# Mutations in an antibody Fv directed at a phosphopantetheine-binding protein

The target is a phosphopantetheine-binding protein from Nocardiopsaceae, or possibly one domain of it. The site is largely helical and mixes exposed hydrophobic side chains with acidic and basic ones.

Target sequence: MTPPPDGREAALDQLTTGIIAALAAMVRREPESMSTQTRLFEDLGFDSTTALELLMRLEDDFGFHAHPETLAQHHFETIGSLTDYVLEQAGV

Starting Fv: VH: EVQLVQSGAEVKKPGESLKISCKGSGYTSTYYYIGWVRQMPGKGLEWMGFIIPKNSFINYAPSFQGQVTISADKSISTAYLQWSSLKASDTAMYYCARNDLSDVDELNWSWGQGTLVTVSS VL: DIQMTQSPSSLSASVGDRVTITCRASQSIYKSLAWYQQKPGKAPKLLIYAASNLQSGVPSRFSGSGSGTDFTLTISSLQPEDFATYYCQQYGWLPLTFGQGTKVEIK

A model of the two together, with the target as the first chain:
């Protein structure tokens, strides 16, 4: 359907929207108050338990399996960095 | 009400295997983890690792990686801590603890009563 | 790994004293810090989570403060039942880690 050169960008946008929706439900904030620049720990009060829960929700919603050995704190620095990580895990 | 009941005290000899258990009840969430904490006689608390039973995600603290096996059987709400060959230095109290992977602003650890493991000749 | 350093390792105090225990993280954990009390032969008891939130059923003489890397547990007026060992624990990132503990003894 969409030309191949921009397929990642469309997937990135779709995933970003999905991540913001999941976060809105978890932190009970309006989706419109968040962006790819929103910091999960500093702005949304995340810790290791909420990061793991978010990851599990995203696995359920987007049908991927995260590899625990690749998971690092910087993946959860912002919504943007998390989106990149999830897209990588959903690759191949 | 969340309750964690651990298996009873063990007296073992070096080289023997051991599997201790932590059976939970009183919760319906599938988003939780069960952790294990070691306390050697007269020493502080040491986090060993945890398992998320829903997807078998396991994390070990570096000093315990390869030294023990953490596992779970979610059909009976039970987590396990296992040694293939015990050493005298494994003598300690072992606690299990449960926390929900839950909303921001909450931490709700429930602790088991502890299992004393004594390894001596 | 995030290392947690508690100070002091032990202290002696009298009933009625104000007791302060500190905990330092090797990197920012924002507010993801818990304080536990442990008495001999018992499982740890959660006192404070998210650096300053008092757990239900815990007396108001206990309080916590701090964010980032430096955290404090305060007992405003020490009671006989408060002689115990206190641990901080970070849950900001994996692996979870405890401080080495602070033993509060009767003077």

All structures, and every gain, loss or tie described here, are computed rather than measured. Numbering is sequential along each chain. Binder residues are labelled heavy or light, and unlabelled residues belong to the target.

At the start, CDR-L3 lies against D47 and S48 and reaches a patch around F41 and F76. The heavy loops cover T49, L52 and M56, with polar contacts to R28, E53, E59 and D60. Each round mutates the incumbent, the best design so far, and only predicted improvements are carried forward.

## Round 1: light L to T at position 94

Engineered into the incumbent, L to T at light position 94 loosens predicted binding. Light L94, in CDR-L3, rests against S48, whereas threonine hardly reaches it, and neighbouring light W93 loses A51. A shorter, more polar side chain probably fills this space less well.

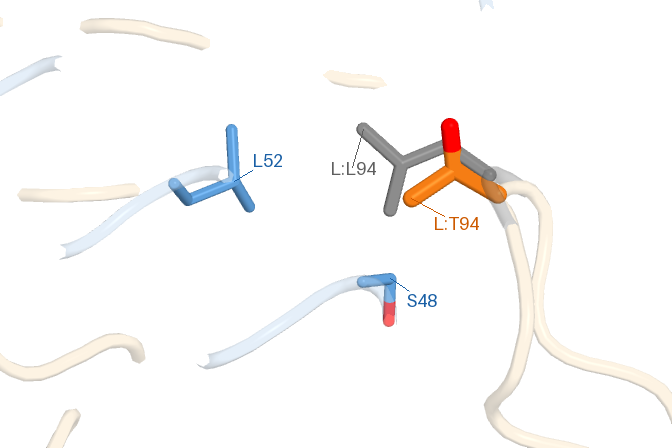
Light L to T at position 94, with the old side chain gray, the new one orange, and target S48 and L52 blue. Here and below, any dashes link polar atoms that lie close in one sampled model; a bond that most other predictions lack is treated as absent in the text.

## Round 2: heavy D to E at position 103

The predicted affinity conferred by D to E at heavy position 103 roughly equals the incumbent's. The CDR-H3 aspartate forms a salt bridge with R28, which the longer glutamate only grazes, and light Y30 loses F41 and E42. These contacts appear to contribute little on balance.

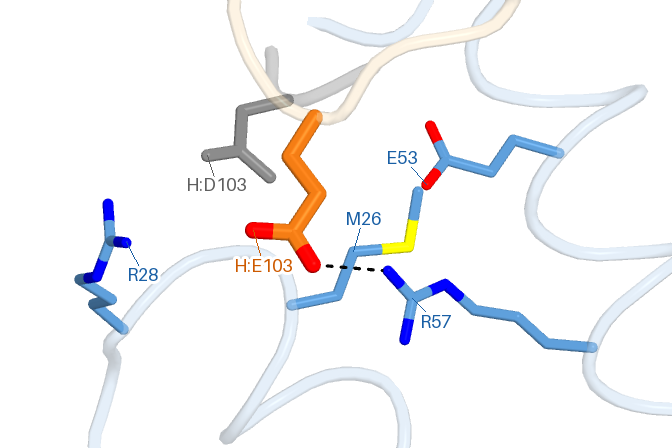
Heavy D to E at position 103, with target M26, R28, E53 and R57.

## Round 3: heavy N to T at position 55, light G to A at position 92

Introduce N to T at heavy position 55 with G to A at light position 92, and predicted binding declines. In CDR-H2, threonine gives up the asparagine's hydrogen bond to E59 and only brushes M56. Light A92 keeps the backbone hydrogen bond with S48, but light W93 loses A51, A72 and F76. Either disturbance could matter, and the mutations cannot be judged separately.

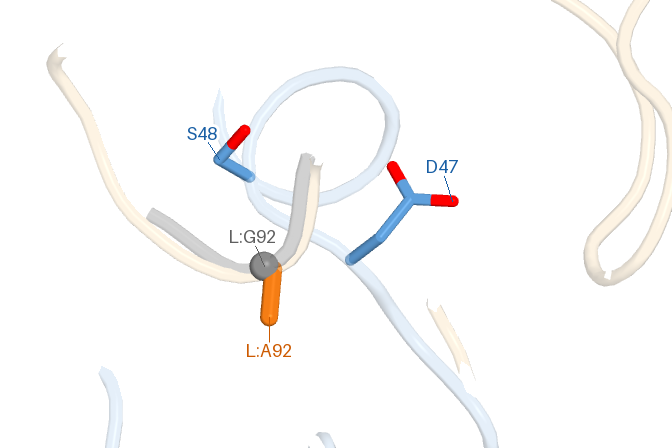
Light G to A at position 92, with target D47 and S48.

## Round 4: light W to Q at position 93

Built into the incumbent, W to Q at light position 93 greatly weakens predicted binding. The tryptophan spreads over F41, S48, A51, A72, Q73 and F76; with glutamine, the Fv cannot be placed reliably on the target. A flexible amide is probably a poor substitute for a broad ring on this largely nonpolar patch.

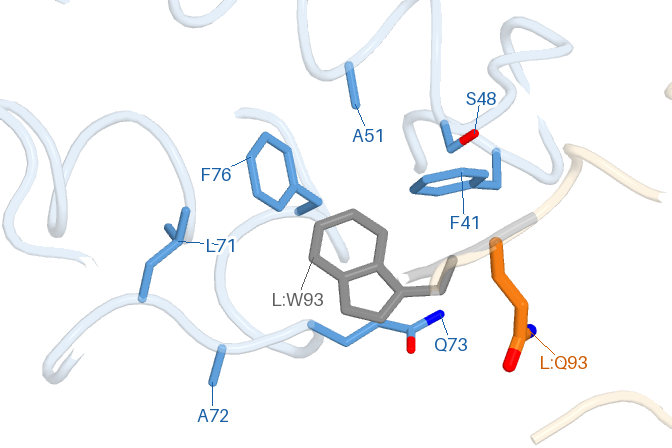
Light W to Q at position 93, with target residues including F41, A51, Q73 and F76.

## Round 5: heavy S to T at position 102, light L to Y at position 96

With S to T at heavy position 102 and L to Y at light position 96, predicted affinity trails the incumbent's by a wide margin. Heavy S102 makes a backbone hydrogen bond to E53, and light L96 only skims S48. The mutant has no dependable modelled complex. Crowding by the added bulk is plausible, but neither mutation is isolated.

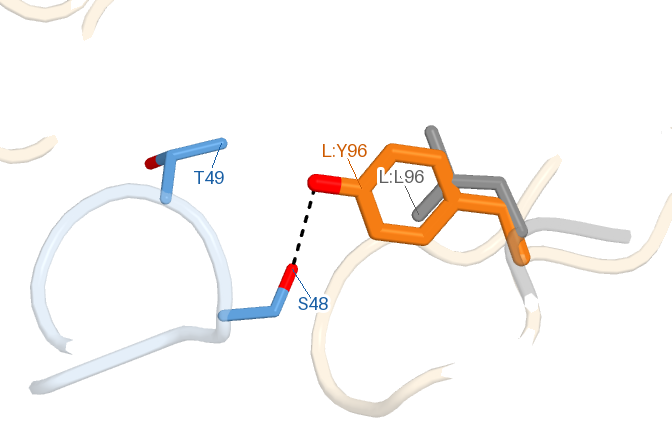
Light L to Y at position 96, with target S48 and T49.

## Round 6: light S to F at position 32

Introducing S to F at light position 32 brings a steep decline in predicted binding. This CDR-L1 serine sits just within reach of F46 and D47, and the mutant's position on the target is uncertain. There may be too little room here for a phenyl ring.

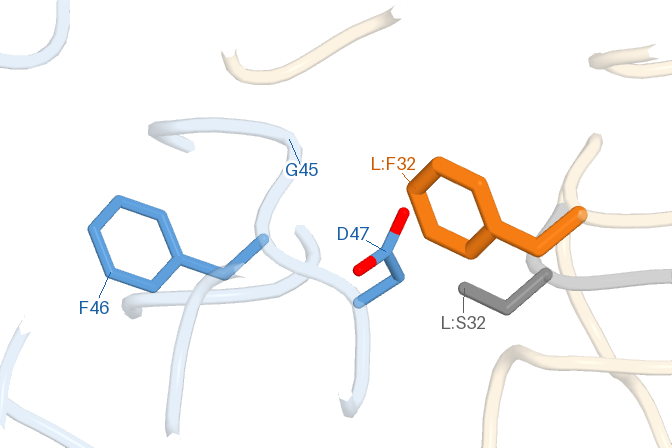
Light S to F at position 32, with target G45, F46 and D47.

## Round 7: heavy V to T at position 104

Placed in the incumbent, V to T at heavy position 104 roughly preserves predicted binding. The CDR-H3 valine lies against G45, F46 and T50, while the similarly shaped but polar threonine holds no stable contact. The contacts do not explain why this costs so little.

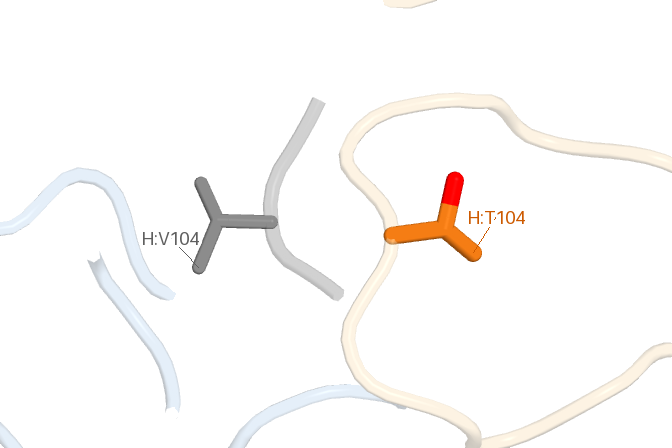
Heavy V to T at position 104, with the old binder laid onto the new pose.

## Round 8: light L to F at position 94

The predicted affinity conferred by L to F at light position 94 exceeds the incumbent's. Phenylalanine keeps the leucine's contact with S48 and extends to L52. Heavy Y33 also gains L52, heavy N99 hydrogen-bonds to T49, and heavy V104 meets M26. The larger ring probably completes the hydrophobic packing around L52, consistent with the decline seen for threonine. The mutant becomes the incumbent.

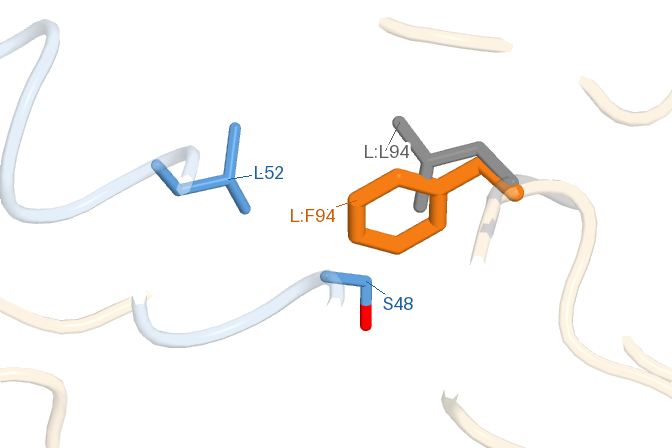
Light L to F at position 94, with target S48 and L52.

## Round 9: light W to N at position 93

Introduce W to N at light position 93, and predicted binding falls sharply. Asparagine touches and hydrogen-bonds to Q73 but abandons F41, A51, A72 and F76, and heavy N99 loses its bond to T49. As with glutamine, a small amide seems unable to replace the nonpolar surface that tryptophan buries.

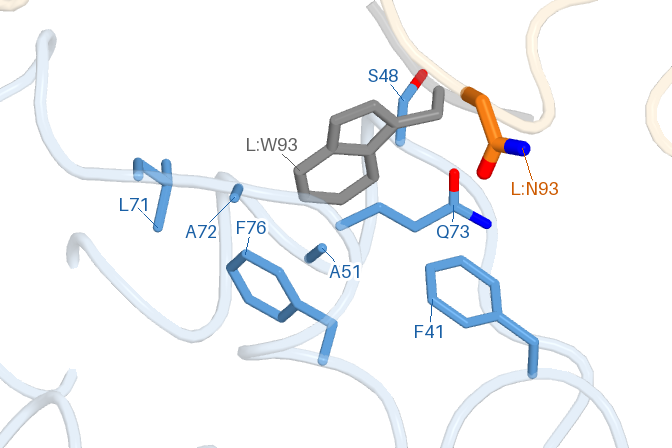
Light W to N at position 93, with target residues including F41, A72, Q73 and F76.

## Round 10: heavy F to R at position 57, light Y to L at position 30

Engineered together, F to R at heavy position 57 and Y to L at light position 30 leave predicted binding about level. In CDR-H2, packing against P68 and L71 gives way to a salt bridge with E59. In CDR-L1, leucine lies against F41 and E42 where tyrosine only grazes F41. Heavy V104 loses M26. Gains and losses may cancel, and neither mutation is kept.

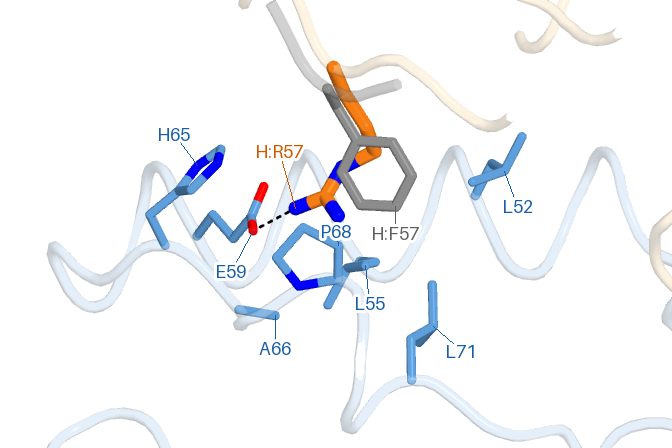
Heavy F to R at position 57, with target residues including E59, P68 and L71.

## Round 11: heavy Y to R at position 31, heavy K to R at position 54

The predicted affinity conferred by Y to R at heavy position 31 with K to R at heavy position 54 surpasses the incumbent's. Heavy R31, in CDR-H1, stays against M56 and replaces the tyrosine's hydrogen bond to D60 with salt bridges to E53 and D60, although it approaches the like-charged R57. Heavy R54 retains the lysine's M56 contact and D60 salt bridge. Heavy L101 gains E53, while heavy V104 loses M26. Better charge pairing with this acidic face is a likely cause, but the credit belongs to the pair, and both are carried forward.

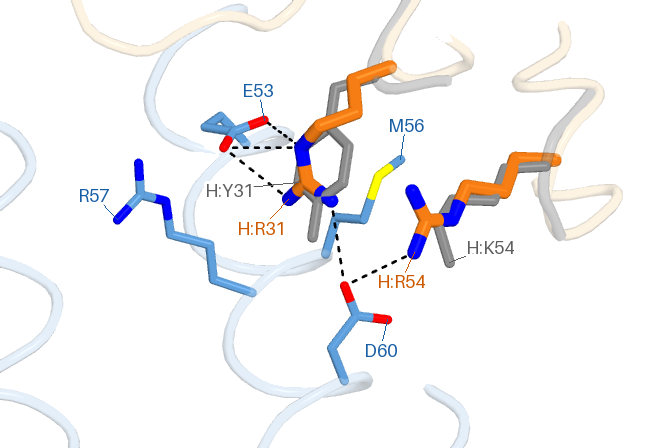
Heavy Y to R at position 31 and K to R at position 54, with target E53, M56, R57 and D60.

## Round 12: heavy D to N at position 103, light Y to F at position 91

Introducing D to N at heavy position 103 with Y to F at light position 91 gives no clear shift in predicted binding. Heavy D103 now touches M26 and pairs with R57; the neutral asparagine holds neither, and heavy L101 loses E53. Light F91 reproduces the tyrosine's packing against D47 and backbone hydrogen bonds with S48, suggesting that the hydroxyl is dispensable.

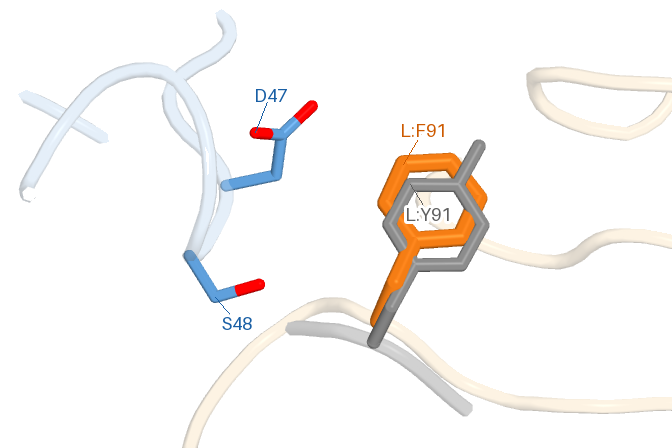
Light Y to F at position 91, with target D47 and S48.

## Round 13: light F to L at position 94

Made in the incumbent, the reversion of F to L at light position 94 loosens predicted binding. Leucine keeps S48 but falls short of L52. New packing of heavy R31 against E53 and heavy F57 against L52 apparently does not compensate, so phenylalanine stays.

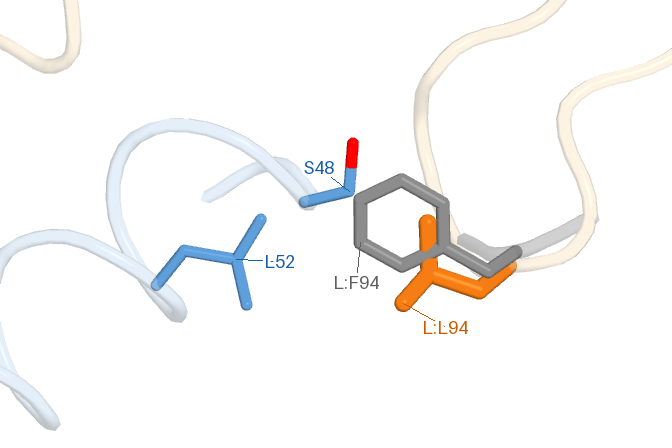
Light F to L at position 94, with target S48 and L52.

## Round 14: light Y to A at position 91

The predicted affinity conferred by Y to A at light position 91 trails the incumbent's. The backbone hydrogen bonds with S48 survive, but packing against D47 disappears. Since phenylalanine retains that packing, the ring is probably the useful part of this side chain.

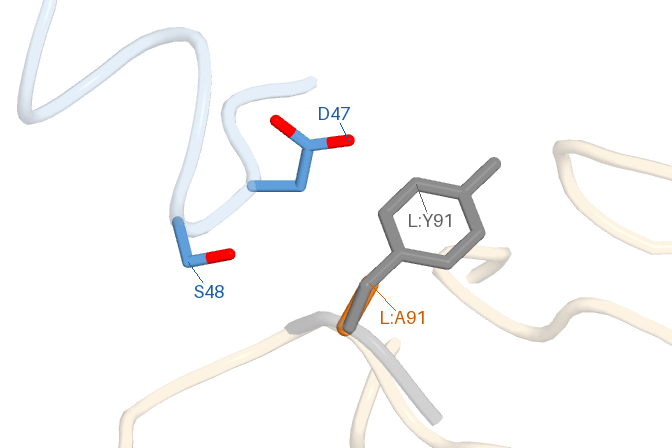
Light Y to A at position 91, with target D47 and S48.

## Round 15: heavy D to Q at position 100

Introduce D to Q at heavy position 100, and predicted binding scarcely moves. Both side chains make only glancing contact with T49, so the charge at this CDR-H3 position seems to matter little.

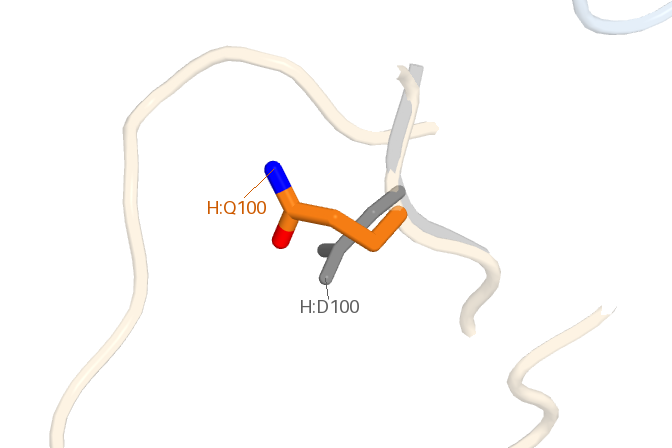
Heavy D to Q at position 100, with no target residue near enough to draw.

## Round 16: light G to L at position 92

Engineered into the incumbent, G to L at light position 92 tightens predicted binding. The backbone hydrogen bond with S48 persists, and the new side chain settles against F41. Heavy V104 regains M26, while heavy L101 loses E53. Leucine probably helps by covering an aromatic surface that neither glycine nor the alanine of round 3 reaches. The mutation is kept.

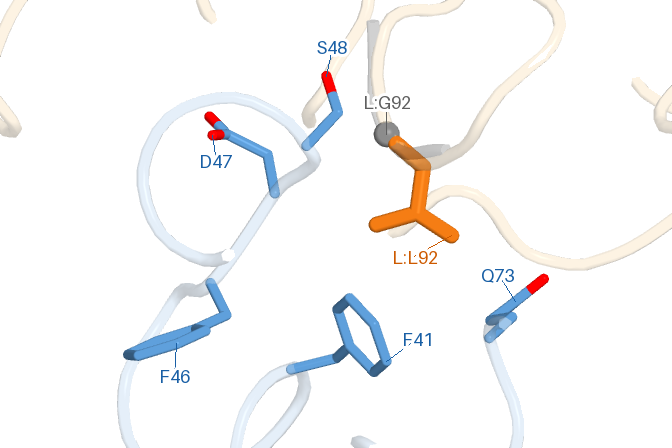
Light G to L at position 92, with target F41, F46, D47, S48 and Q73.

## Round 17: light Y to M at position 30

The predicted affinity conferred by Y to M at light position 30 about matches the incumbent's. Methionine lies against F41 and E42 as tyrosine does, and light F94 gains L71. An aromatic ring does not appear necessary here.

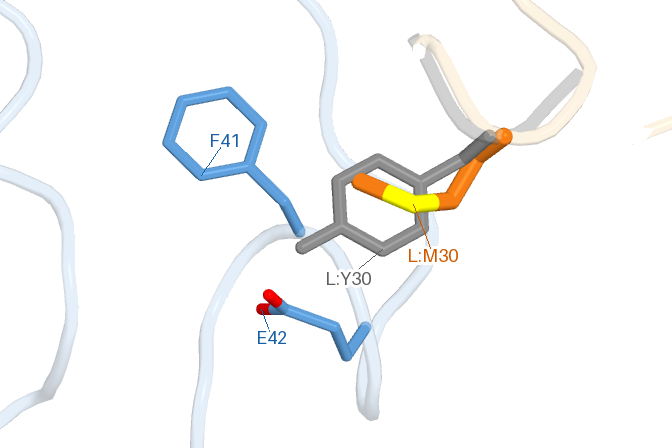
Light Y to M at position 30, with target F41 and E42.

## Round 18: heavy R to E at position 54

Introducing R to E at heavy position 54 produces no appreciable shift in predicted binding. Glutamate loses the arginine's M56 contact and D60 salt bridge, and heavy D105 loses its pairing with R28. Meanwhile heavy F57 gains L55, light W93 gains S48 and light F94 gains L71. Either the new packing compensates or the lost contacts contribute little.

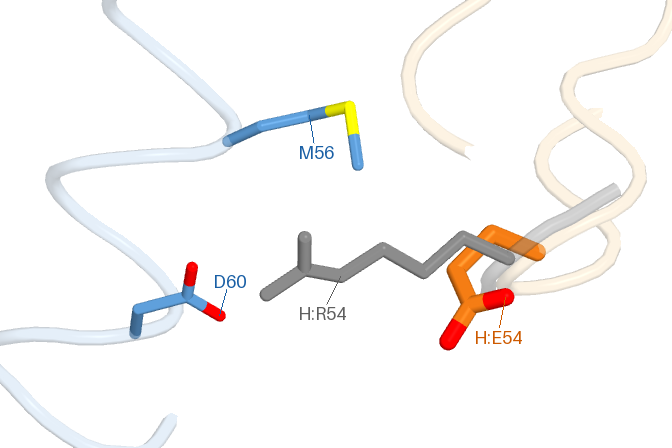
Heavy R to E at position 54, with target M56 and D60.

## The final design

The best design carries Y to R at heavy position 31, K to R at heavy position 54, G to L at light position 92 and L to F at light position 94. It is predicted to bind far better than the starting Fv, and its interface is modelled with confidence.

Final Fv: VH: EVQLVQSGAEVKKPGESLKISCKGSGYTSTRYYIGWVRQMPGKGLEWMGFIIPRNSFINYAPSFQGQVTISADKSISTAYLQWSSLKASDTAMYYCARNDLSDVDELNWSWGQGTLVTVSS VL: DIQMTQSPSSLSASVGDRVTITCRASQSIYKSLAWYQQKPGKAPKLLIYAASNLQSGVPSRFSGSGSGTDFTLTISSLQPEDFATYYCQQYLWFPLTFGQGTKVEIK

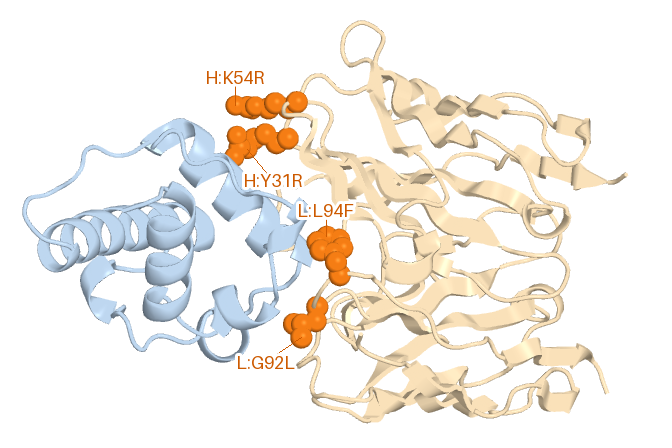
The final complex, with the target pale blue, the binder pale orange, and side chains that differ from the start as orange spheres.

## What the target wants from a binder

The predictions favor an interface carried by large hydrophobic side chains in CDR-L3, whose backbone hydrogen-bonds with S48. They prefer an aromatic ring at light 91 against D47, leucine at light 92 against F41, tryptophan at light 93 across the patch around F41 and F76, and phenylalanine at light 94 reaching L52.

On the heavy side, the favored design surrounds L52 with heavy Y33, heavy F50, heavy I52 and heavy L101. Arginines at heavy 31 and 54 are favored as a pair near E53 and D60, although heavy 54 tolerates charge reversal. Heavy 57, 100, 103 and 104 and light 30 accept the substitutions tried without clear benefit.

The predictions argue against small or polar replacements at light 91, 93 and 94, and against phenylalanine at light 32. They also disfavor heavy T55 combined with light A92, and especially heavy T102 combined with light Y96, without showing which member of either pair is responsible.